Target, a barstar (barnase inhibitor) domain-containing protein from Streptomyces: MSDGTLAEVLGEGGWVHIELDLSGVVAKPGFMDRCARALTLPDYFGRNWDALADCLTDLSWAPPVRGRLVVITGWQEFARSVPHDWGMAQDVFAEAVDHWRGTETEFQVVLALGGSS

Starting binder, a nanobody of 121 residues: QVQLQESGGGLVQAGGSLRLSCAASGRTDSIYISGWFRQAPGTEREFVAAIFWSGGSTYYADSVKGRFTISIDKAKNTVYLQMNSLKPEDTAVYYCAALAFESGANPEEYWGQGTQVTVSS

Modelled complex:
């Protein structure tokens, strides 16, 4: 029951796993809907890049955790369909990672390379 | 698949230093966290240190804080453990581990074969 694996270290260390499933998403509105659901964004979320950046660097409405690992799956179709919006999404997530680095509430993002939804 | 190969172990006197390396190959673009564990004879494997490949956040076991430093060179796909102020209690086989997302949202955990570190008094 000890910290014999990295997965156990993260879980016992207070990290939560959040799946952002973008399967079937081909445009910005669908992306924003998936973000709102996966990250439990508040009702006042404006569904634009600035609003998403503000939400991800605030997180005050969510219960406190040591860290959040956002695993993005099924993203390749969105990236191909709207590459400029995909660039914006990556920039917003990178800003969030940077904002929380070294704090007691960390934020990490991973792009899953394979798999299907 | 990810393959991990440790190196840099050996015999060192107490108070000395060693640097362990863990070279990753295969689907290294799927790795998001790497770490080191160690196991001495007759004990359970214990966590030593971990580092995120993105952002570089680090974690250490209390027993090694201030003495060990984990780092990463992403260009070489290699994770390092700098071990300073070594004590006989640090004697163990050190294992490199990595978590990777190769299929969906469930990570796979990979391990190296281990490298022996022996600290003499």
């Amino acid at each position: 029951m000890s910290d014999g694996t990295l997965a156990e270290v993260l879980g016992e260390g207070g990290w939560v796993h959040i799946e952002l499933d973008l399967s079937g998403v081909v445009a910005k509105p669908g992306f924003m809907d998936r973000c709102a659901r996966a990250l439990t964004l508040p009702d006042y979320f404006g569904r634009n890049w600035d609003a998403l950046a503000d939400c991800l660097t605030d997180l005050s409405w969510a219960p406190p955790v040591r860290g959040r690992l956002v695993v993005i799956t099924g993203w390749q179709e969105f990236a191909r369909s709207v590459p400029h919006d995909w660039g914006m999404a990556q920039d917003v997530f990178a800003e969030a990672v940077d904002h929380w680095r070294g704090t007691e509430t960390e934020f990490q993002v991973v792009l899953a390379l394979g798999g299907s939804s | 698949q990810v393959q991990l190969q440790e190196s840099g172990g050996g015999l060192v006197q107490a108070g000395g230093s060693l640097r362990l390396s863990c070279a990753a190959s295969g689907r290294t673009d799927s790795i998001y966290i790497s770490g080191w564990f160690r196991q001495a004879p007759g004990t359970e494997r214990e966590f030593v240190a971990a580092i995120f490949w993105s952002g570089g956040s680090t974690y250490y076991a209390d027993s090694v804080k201030g003495r060990f430093t984990i780092s990463i060179d992403k260009a070489k796909n290699t994770v390092y453990l700098q071990m300073n102020s070594l004590k006989p209690e640090d004697t163990a086989v050190y294992y490199c581990a990595a978590l990777a997302f190769e299929s969906g949202a469930n990570p796979e955990e990979y391990w190296g074969q281990g490298t022996q570190v022996t600290v003499s008094s």

The site spanned a target helix carrying Leu6, Val9 and Leu10, strands carrying Trp15, His17, Leu69, Val71 and Val110, and a loop around Leu113. The nanobody's framework and part of CDR3 covered the helix, CDR1 and CDR3 reached across the strands, and CDR2 met target Trp15 and the polar Arg66, Arg101, Glu106 and Gln108. Residues are numbered sequentially along each chain, not by an antibody scheme.

All structures and binding outcomes here were computed, and none was checked by experiment. Each step made one or two replacements in the running best, which at first was the starting binder.

## Step 1: Ser34→Tyr

For binding to the target, Ser34→Tyr in CDR1 was predicted to be neutral. Serine only grazed target Leu6, and the much larger tyrosine did no more, so the added ring apparently found nothing useful to cover. The running best stayed as it was.

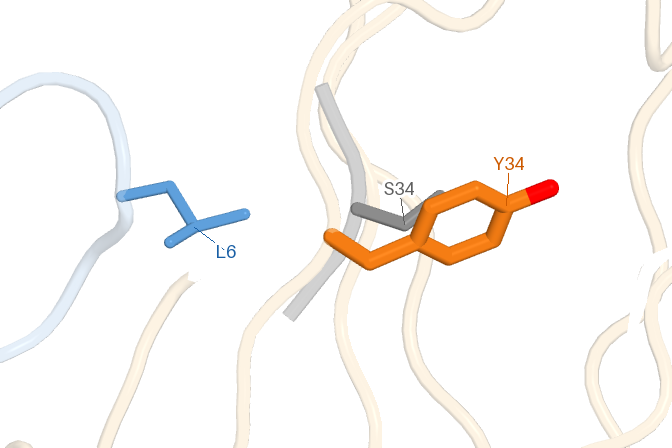
Ser34→Tyr beside target Leu6, with the old side chain gray, the new one orange and the target's residues blue. Throughout, dashed lines are the polar contacts of just the one model drawn; the text follows the consensus of the predictions, so the two can differ.

## Step 2: Ser30→Leu and Ile33→Lys

When Ser30→Leu and Ile33→Lys were introduced into CDR1, the computed verdict for binding was impairment. Leu30 packed against target Leu113, which serine had only brushed. Lys33 kept isoleucine's contact with target Leu10, hydrogen-bonded to its backbone and formed a salt bridge with target Glu12.

However, the pose shifted. The framework gained contact with target Leu10 but lost packing at Gly4 and Thr5, along with the hydrogen bond from binder Arg45 to target Gly4. Those losses may have outweighed the local gains, and the pair was dropped.

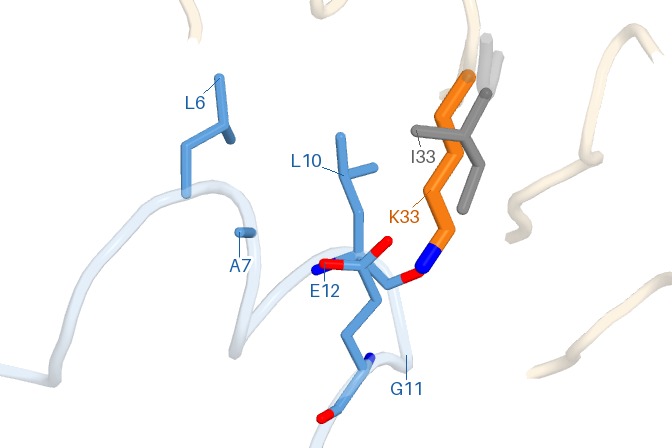
Ile33→Lys with target Leu6, Leu10 and Glu12.

## Step 3: Phe101→Tyr and Ala105→Phe

For the binder in complex with the target, the CDR3 variant with Phe101→Tyr and Ala105→Phe was predicted to be affinity-enhancing. Tyr101 preserved the ring's packing against target Leu69, Val71, Val110 and Ala112, and added a hydrogen bond to target His17. The backbones of binder Tyr101 and Ser103 also bonded to that of target Leu113.

Ala105 had touched target Glu19 and bonded through its backbone to His17. Phenylalanine gave up that bond but spread over target His17, Ile18, Glu19 and Val71, plausibly burying more of the strand surface. Neither replacement could be credited alone, and both entered the running best.

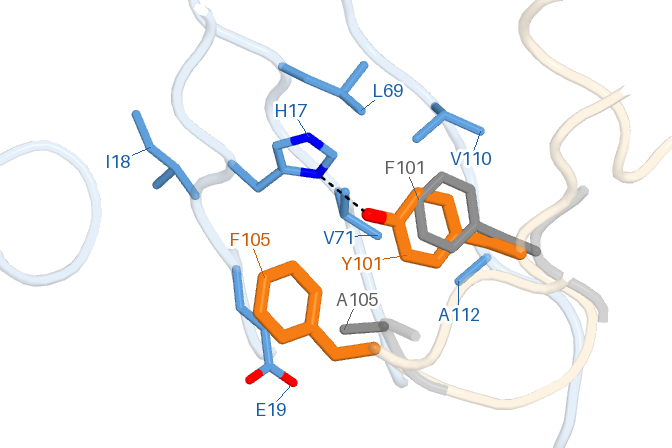
Phe101→Tyr and Ala105→Phe among target His17, Ile18, Glu19, Leu69, Val71, Val110 and Ala112.

## Step 4: Gly104→Leu

The modelled outcome of Gly104→Leu for engagement of the target was a loss. This CDR3 glycine had made a backbone hydrogen bond with target Leu113, whereas leucine merely skimmed target Thr73. Binder Tyr101 also lost its bond to Leu113, and Phe105 came away from target His17 and Ile18. Glycine permits backbone shapes that other residues resist, and the loop may have needed one. Gly104 was retained.

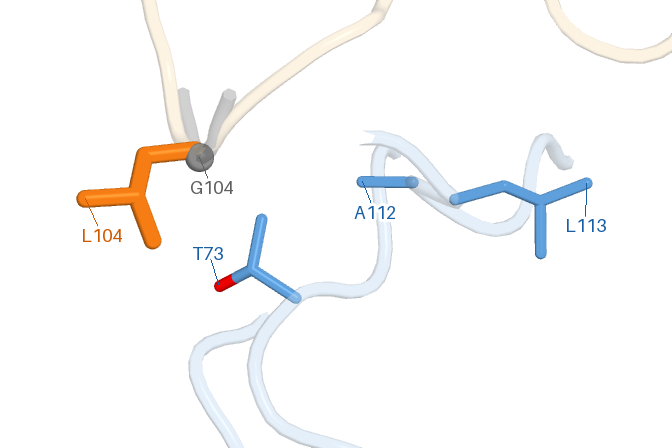
Gly104→Leu near target Thr73, Ala112 and Leu113.

## Step 5: Phe105→Leu

For binding to the target, Phe105→Leu was computed to be detrimental. Leucine still reached target Glu19 and Val71 but not His17 or Ile18, and binder Gly104 lost its backbone bond with target Leu113. This suggested that the patch favored a broad, flat ring over a smaller hydrophobic group. The running best kept Phe105.

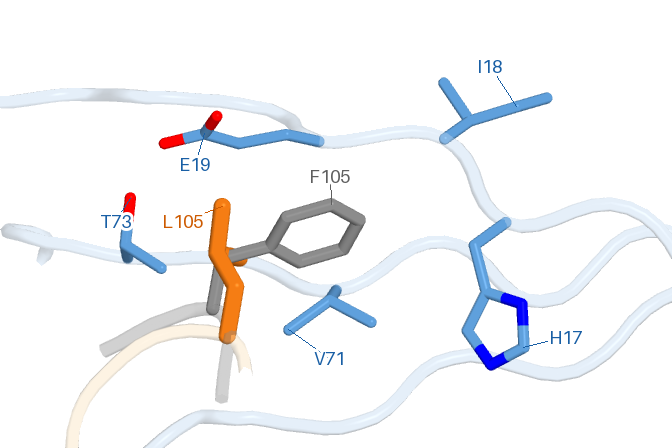
Phe105→Leu against target His17, Ile18, Glu19 and Val71.

## Step 6: Ser54→Val

With Ser54→Val introduced into CDR2, the predicted verdict for binding was no change. Serine had lightly touched target Gln108, and valine hydrogen-bonded to it through the backbone. That bond made no use of valine's hydrophobic side chain, which perhaps explained the lack of benefit. The replacement was not kept.

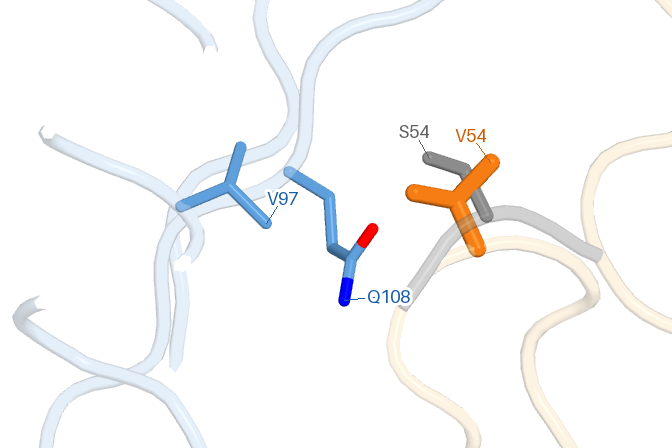
Ser54→Val near target Val97 and Gln108.

## Step 7: Ser103→Asn

In complex with the target, the Ser103→Asn variant was modelled as affinity-enhancing. Serine at this CDR3 position had shared a backbone hydrogen bond with target Leu113, while asparagine made only glancing contact with target Leu113 and Gly114. The contacts did not explain the gain. Asn103 joined the running best.

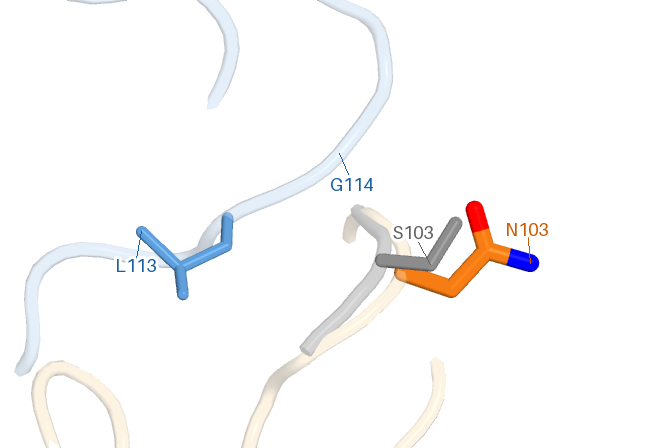
Ser103→Asn beside target Leu113 and Gly114.

## Step 8: Gly104→Leu beside Asn103

The predicted outcome of Gly104→Leu, now next to binder Asn103, was a large loss of engagement. Leucine settled against target Thr73 this time, but the backbone bond to target Leu113 disappeared again. Binder Phe105 lost target His17 and Ile18, and binder Tyr101 lost target Leu69. In both backgrounds, bulk here seemed to unseat the neighboring rings, and glycine stayed.

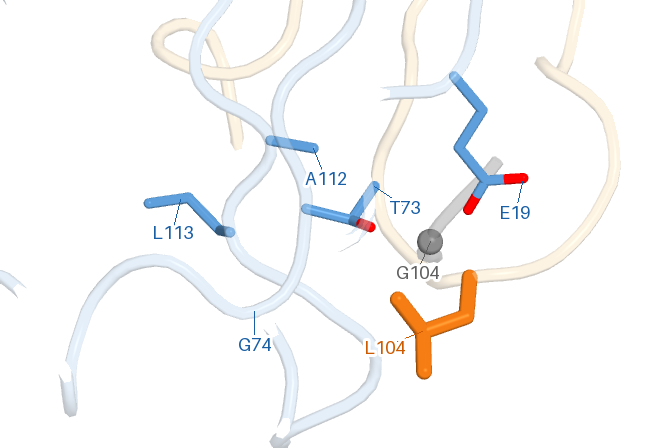
Gly104→Leu with target Glu19, Thr73 and Leu113.

## Step 9: Ser34→Asn

For binding to the target, Ser34→Asn was predicted to be detrimental. Like serine and tyrosine before it, asparagine hardly reached target Leu6, so the contacts offered no reason why it fared worse while tyrosine was tolerated. Ser34 remained in the running best.

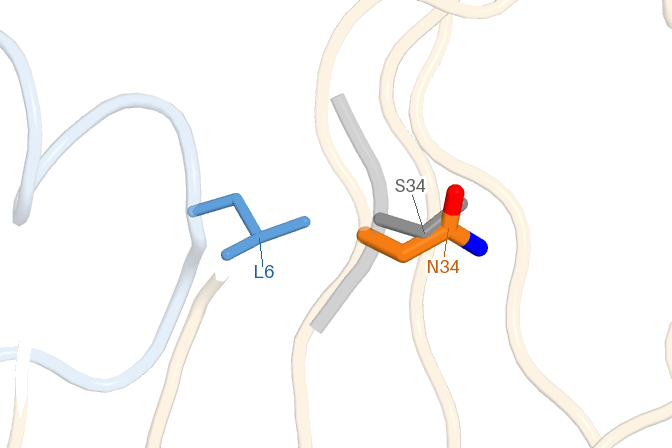
Ser34→Asn beside target Leu6.

## Step 10: Ser57→Arg

When Ser57→Arg was introduced into CDR2, the modelled verdict for binding was impairment. Serine had hydrogen-bonded to target Glu106. Arginine lay against that glutamate, formed a salt bridge with it and bonded to the backbone of target Thr103, but it also brought a positive charge close to target Arg66. Repulsion, and the cost of ordering a long side chain, may have outweighed the salt bridge. Ser57 was retained.

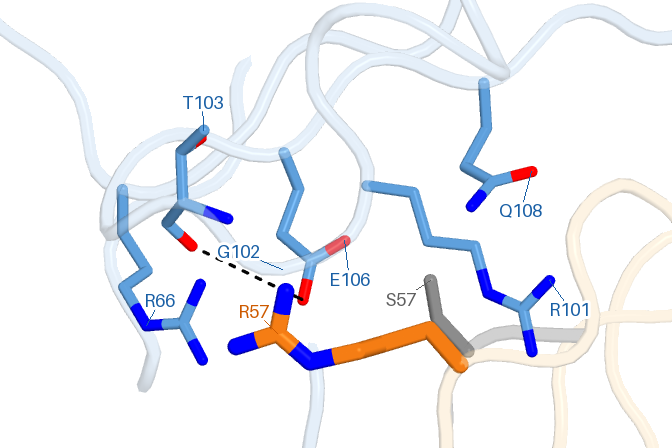
Ser57→Arg among target Arg66, Thr103 and Glu106.

## Step 11: Tyr32→Leu and Phe52→Gln

For the bound nanobody, the variant with Tyr32→Leu in CDR1 and Phe52→Gln in CDR2 was computed to be affinity-reducing. Leu32 held on to target Leu69 and Val110 and added Val71, while Gln52 kept target Leu10 and Trp15 but lost Gln108. Nearby contacts rearranged, and binder Gly55 lost its bond to target Arg101. Removing aromatic rings from a largely hydrophobic surface was a plausible cause, though neither replacement was tested alone. Both were discarded.

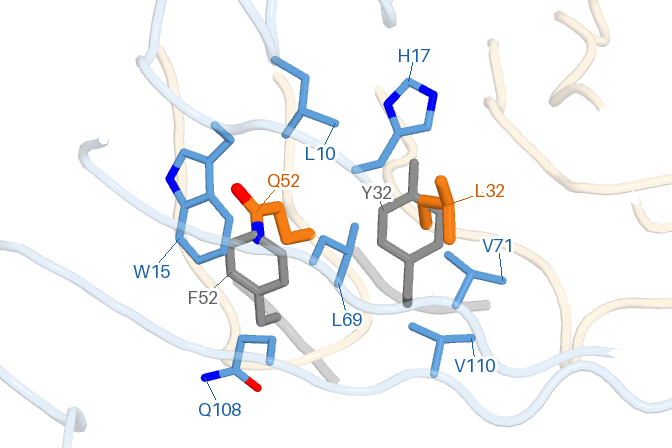
Tyr32→Leu and Phe52→Gln with target Leu10, Trp15, Leu69, Val71, Gln108 and Val110.

## Step 12: Arg27→Leu and Gly55→Glu

The computed outcome of Arg27→Leu in CDR1 and Gly55→Glu in CDR2 for engagement of the target was a loss. Leu27 gave up arginine's faint contact with target Leu113 and Gly114. Glu55 exchanged glycine's backbone bond to target Arg101 for a salt bridge and packed against Arg101 and Val97, while binder Phe52 lost target Leu10. Replacing glycine may have strained CDR2, but the effects could not be separated. Neither replacement was kept.

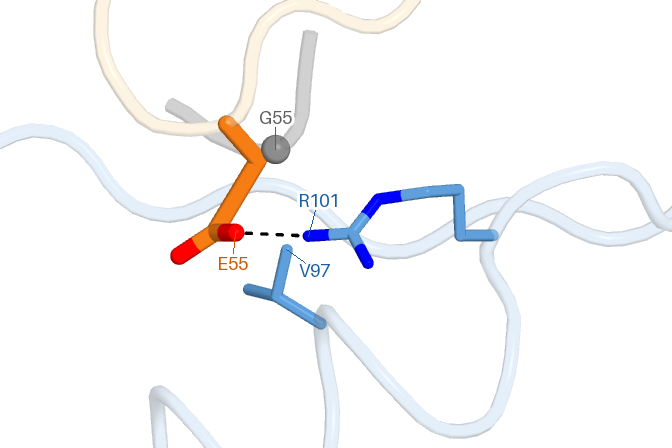
Gly55→Glu beside target Val97 and Arg101.

## Step 13: Tyr59→Phe

For binding to the target, Tyr59→Phe in CDR2 was modelled as neutral. The ring stayed on target Trp15 but lost its contacts with target Arg66 and Glu106, hydrogen bonds included, and binder Tyr101 slipped off target Leu69. The hydroxyl's bonds were apparently worth little, as is common where water competes for polar groups. The running best kept Tyr59.

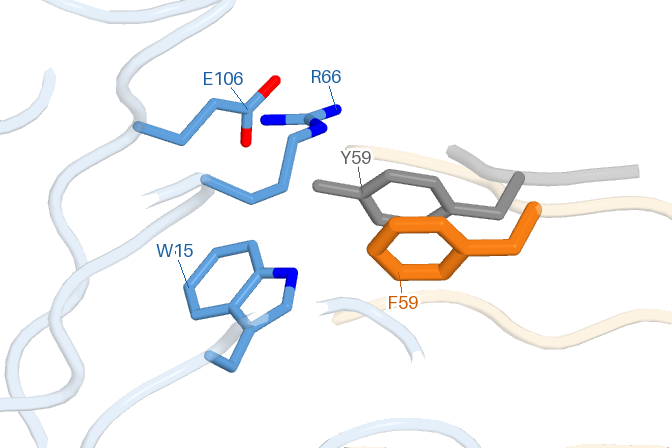
Tyr59→Phe with target Trp15, Arg66 and Glu106.

## Step 14: Ser57→Gly and Glu109→Met

Once Ser57→Gly in CDR2 and Glu109→Met in CDR3 were introduced, the predicted verdict for binding was severe impairment. Gly57 lost serine's hydrogen bond to target Glu106. Met109 still rested on target Thr5 and Leu6 but lacked glutamate's bonds to the backbone of Leu6 and Ala7, and binder Arg45 let go of target Gly4. Removing polar anchors in separate regions at once may have accounted for the size of the loss. The pair was rejected.

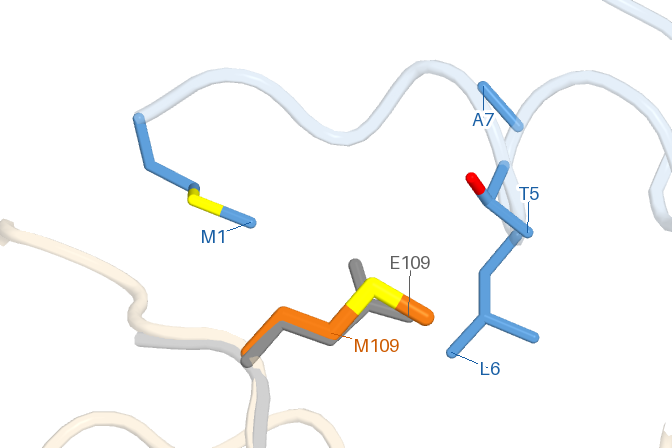
Glu109→Met near target Thr5, Leu6 and Ala7.

## Step 15: Leu99→Asn

For the binder in complex with the target, the Leu99→Asn variant in CDR3 was predicted to be affinity-enhancing. Leucine had covered target Leu6 and Ala7, while asparagine touched only Leu6. Elsewhere, binder Tyr32 and Tyr101 gained packing against target His17, and binder Ile33 reached target Leu6. In exchange, Tyr101 lost target Leu69, and binder Glu109 lost its packing and hydrogen bond at target Leu6. The smaller residue may have let the loops settle more favorably. Asn99 entered the running best.

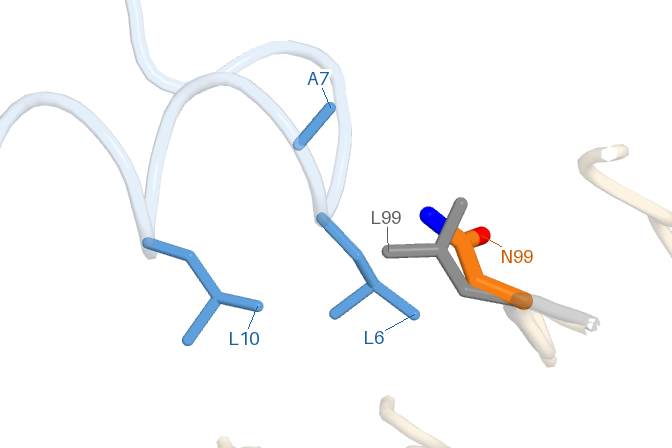
Leu99→Asn beside target Leu6, Ala7 and Leu10.

## Step 16: Phe52→Ile and Asn106→Leu

The modelled outcome of Phe52→Ile in CDR2 and Asn106→Leu in CDR3 for engagement of the target was a loss. Ile52 kept target Trp15 and Gln108 but no longer reached Leu10, and binder position 106 had no lasting target contact before or after. As in step 11, losing the ring may have mattered, although an indirect effect of the accompanying replacement remained possible. The running best was unchanged.

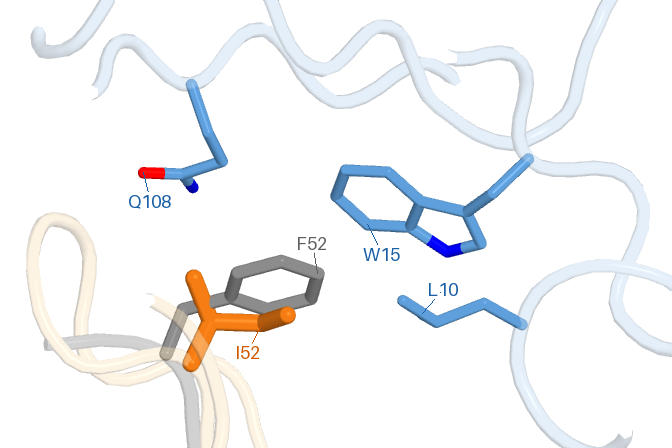
Phe52→Ile with target Leu10, Trp15 and Gln108.

## Step 17: Asp29→Glu

For binding to the target, Asp29→Glu in CDR1 was computed to be neutral. Aspartate had grazed target Leu111, and the longer glutamate leaned on target Leu113. The charge was the same, and placing it beside a hydrophobic residue probably offered little. Asp29 stayed.

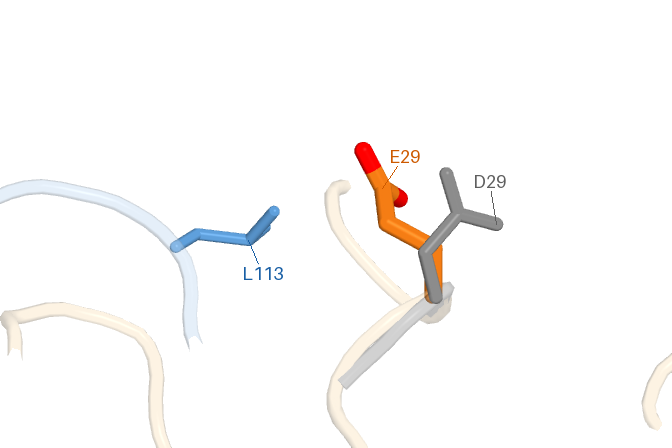
Asp29→Glu beside target Leu113.

## The resulting design and the target's preferences

The best design overall came from step 15: QVQLQESGGGLVQAGGSLRLSCAASGRTDSIYISGWFRQAPGTEREFVAAIFWSGGSTYYADSVKGRFTISIDKAKNTVYLQMNSLKPEDTAVYYCAANAYENGFNPEEYWGQGTQVTVSS

It carried Leu99→Asn, Phe101→Tyr, Ser103→Asn and Ala105→Phe, all in CDR3. Its predicted binding was far better than that of the starting binder, and its interface was modelled with confidence.

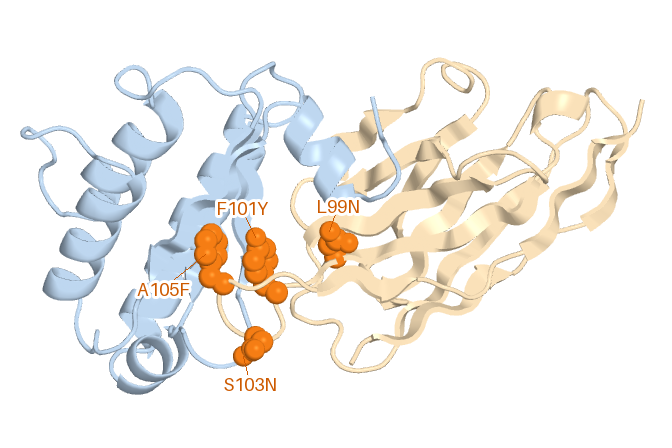
The whole final complex, with the target pale blue, the binder pale orange and the side chains that differ from the start as orange spheres.

On the target's strands, the predictions favored aromatic CDR3 side chains: Tyr101 against target His17, Val71, Val110 and Ala112, and Phe105 across target His17, Ile18, Glu19 and Val71. Between them they favored Asn103 and Gly104, whose backbones joined that of Tyr101 in bonding to target Leu113 in the final model.

Around the target's helix, the favored design combined hydrophobic cover from binder Ile33, Phe37, Phe47, Ala97 and Trp111 with a hydrogen bond from Arg45, and had asparagine in preference to leucine at position 99. Near target Trp15 it kept rings at binder positions 52 and 59, the latter with a dispensable hydroxyl, and a small polar Ser57 facing target Glu106. Support for binder Tyr32, Ile33, Phe52, Gly55 and Glu109 was less direct, because they were replaced only in pairs.

The predictions argued against leucine at binder positions 104 and 105, asparagine at 34, and arginine at 57 near target Arg66. No variant that added a salt bridge improved predicted binding, so they favored broad aromatic packing and preserved backbone pairing over added charge.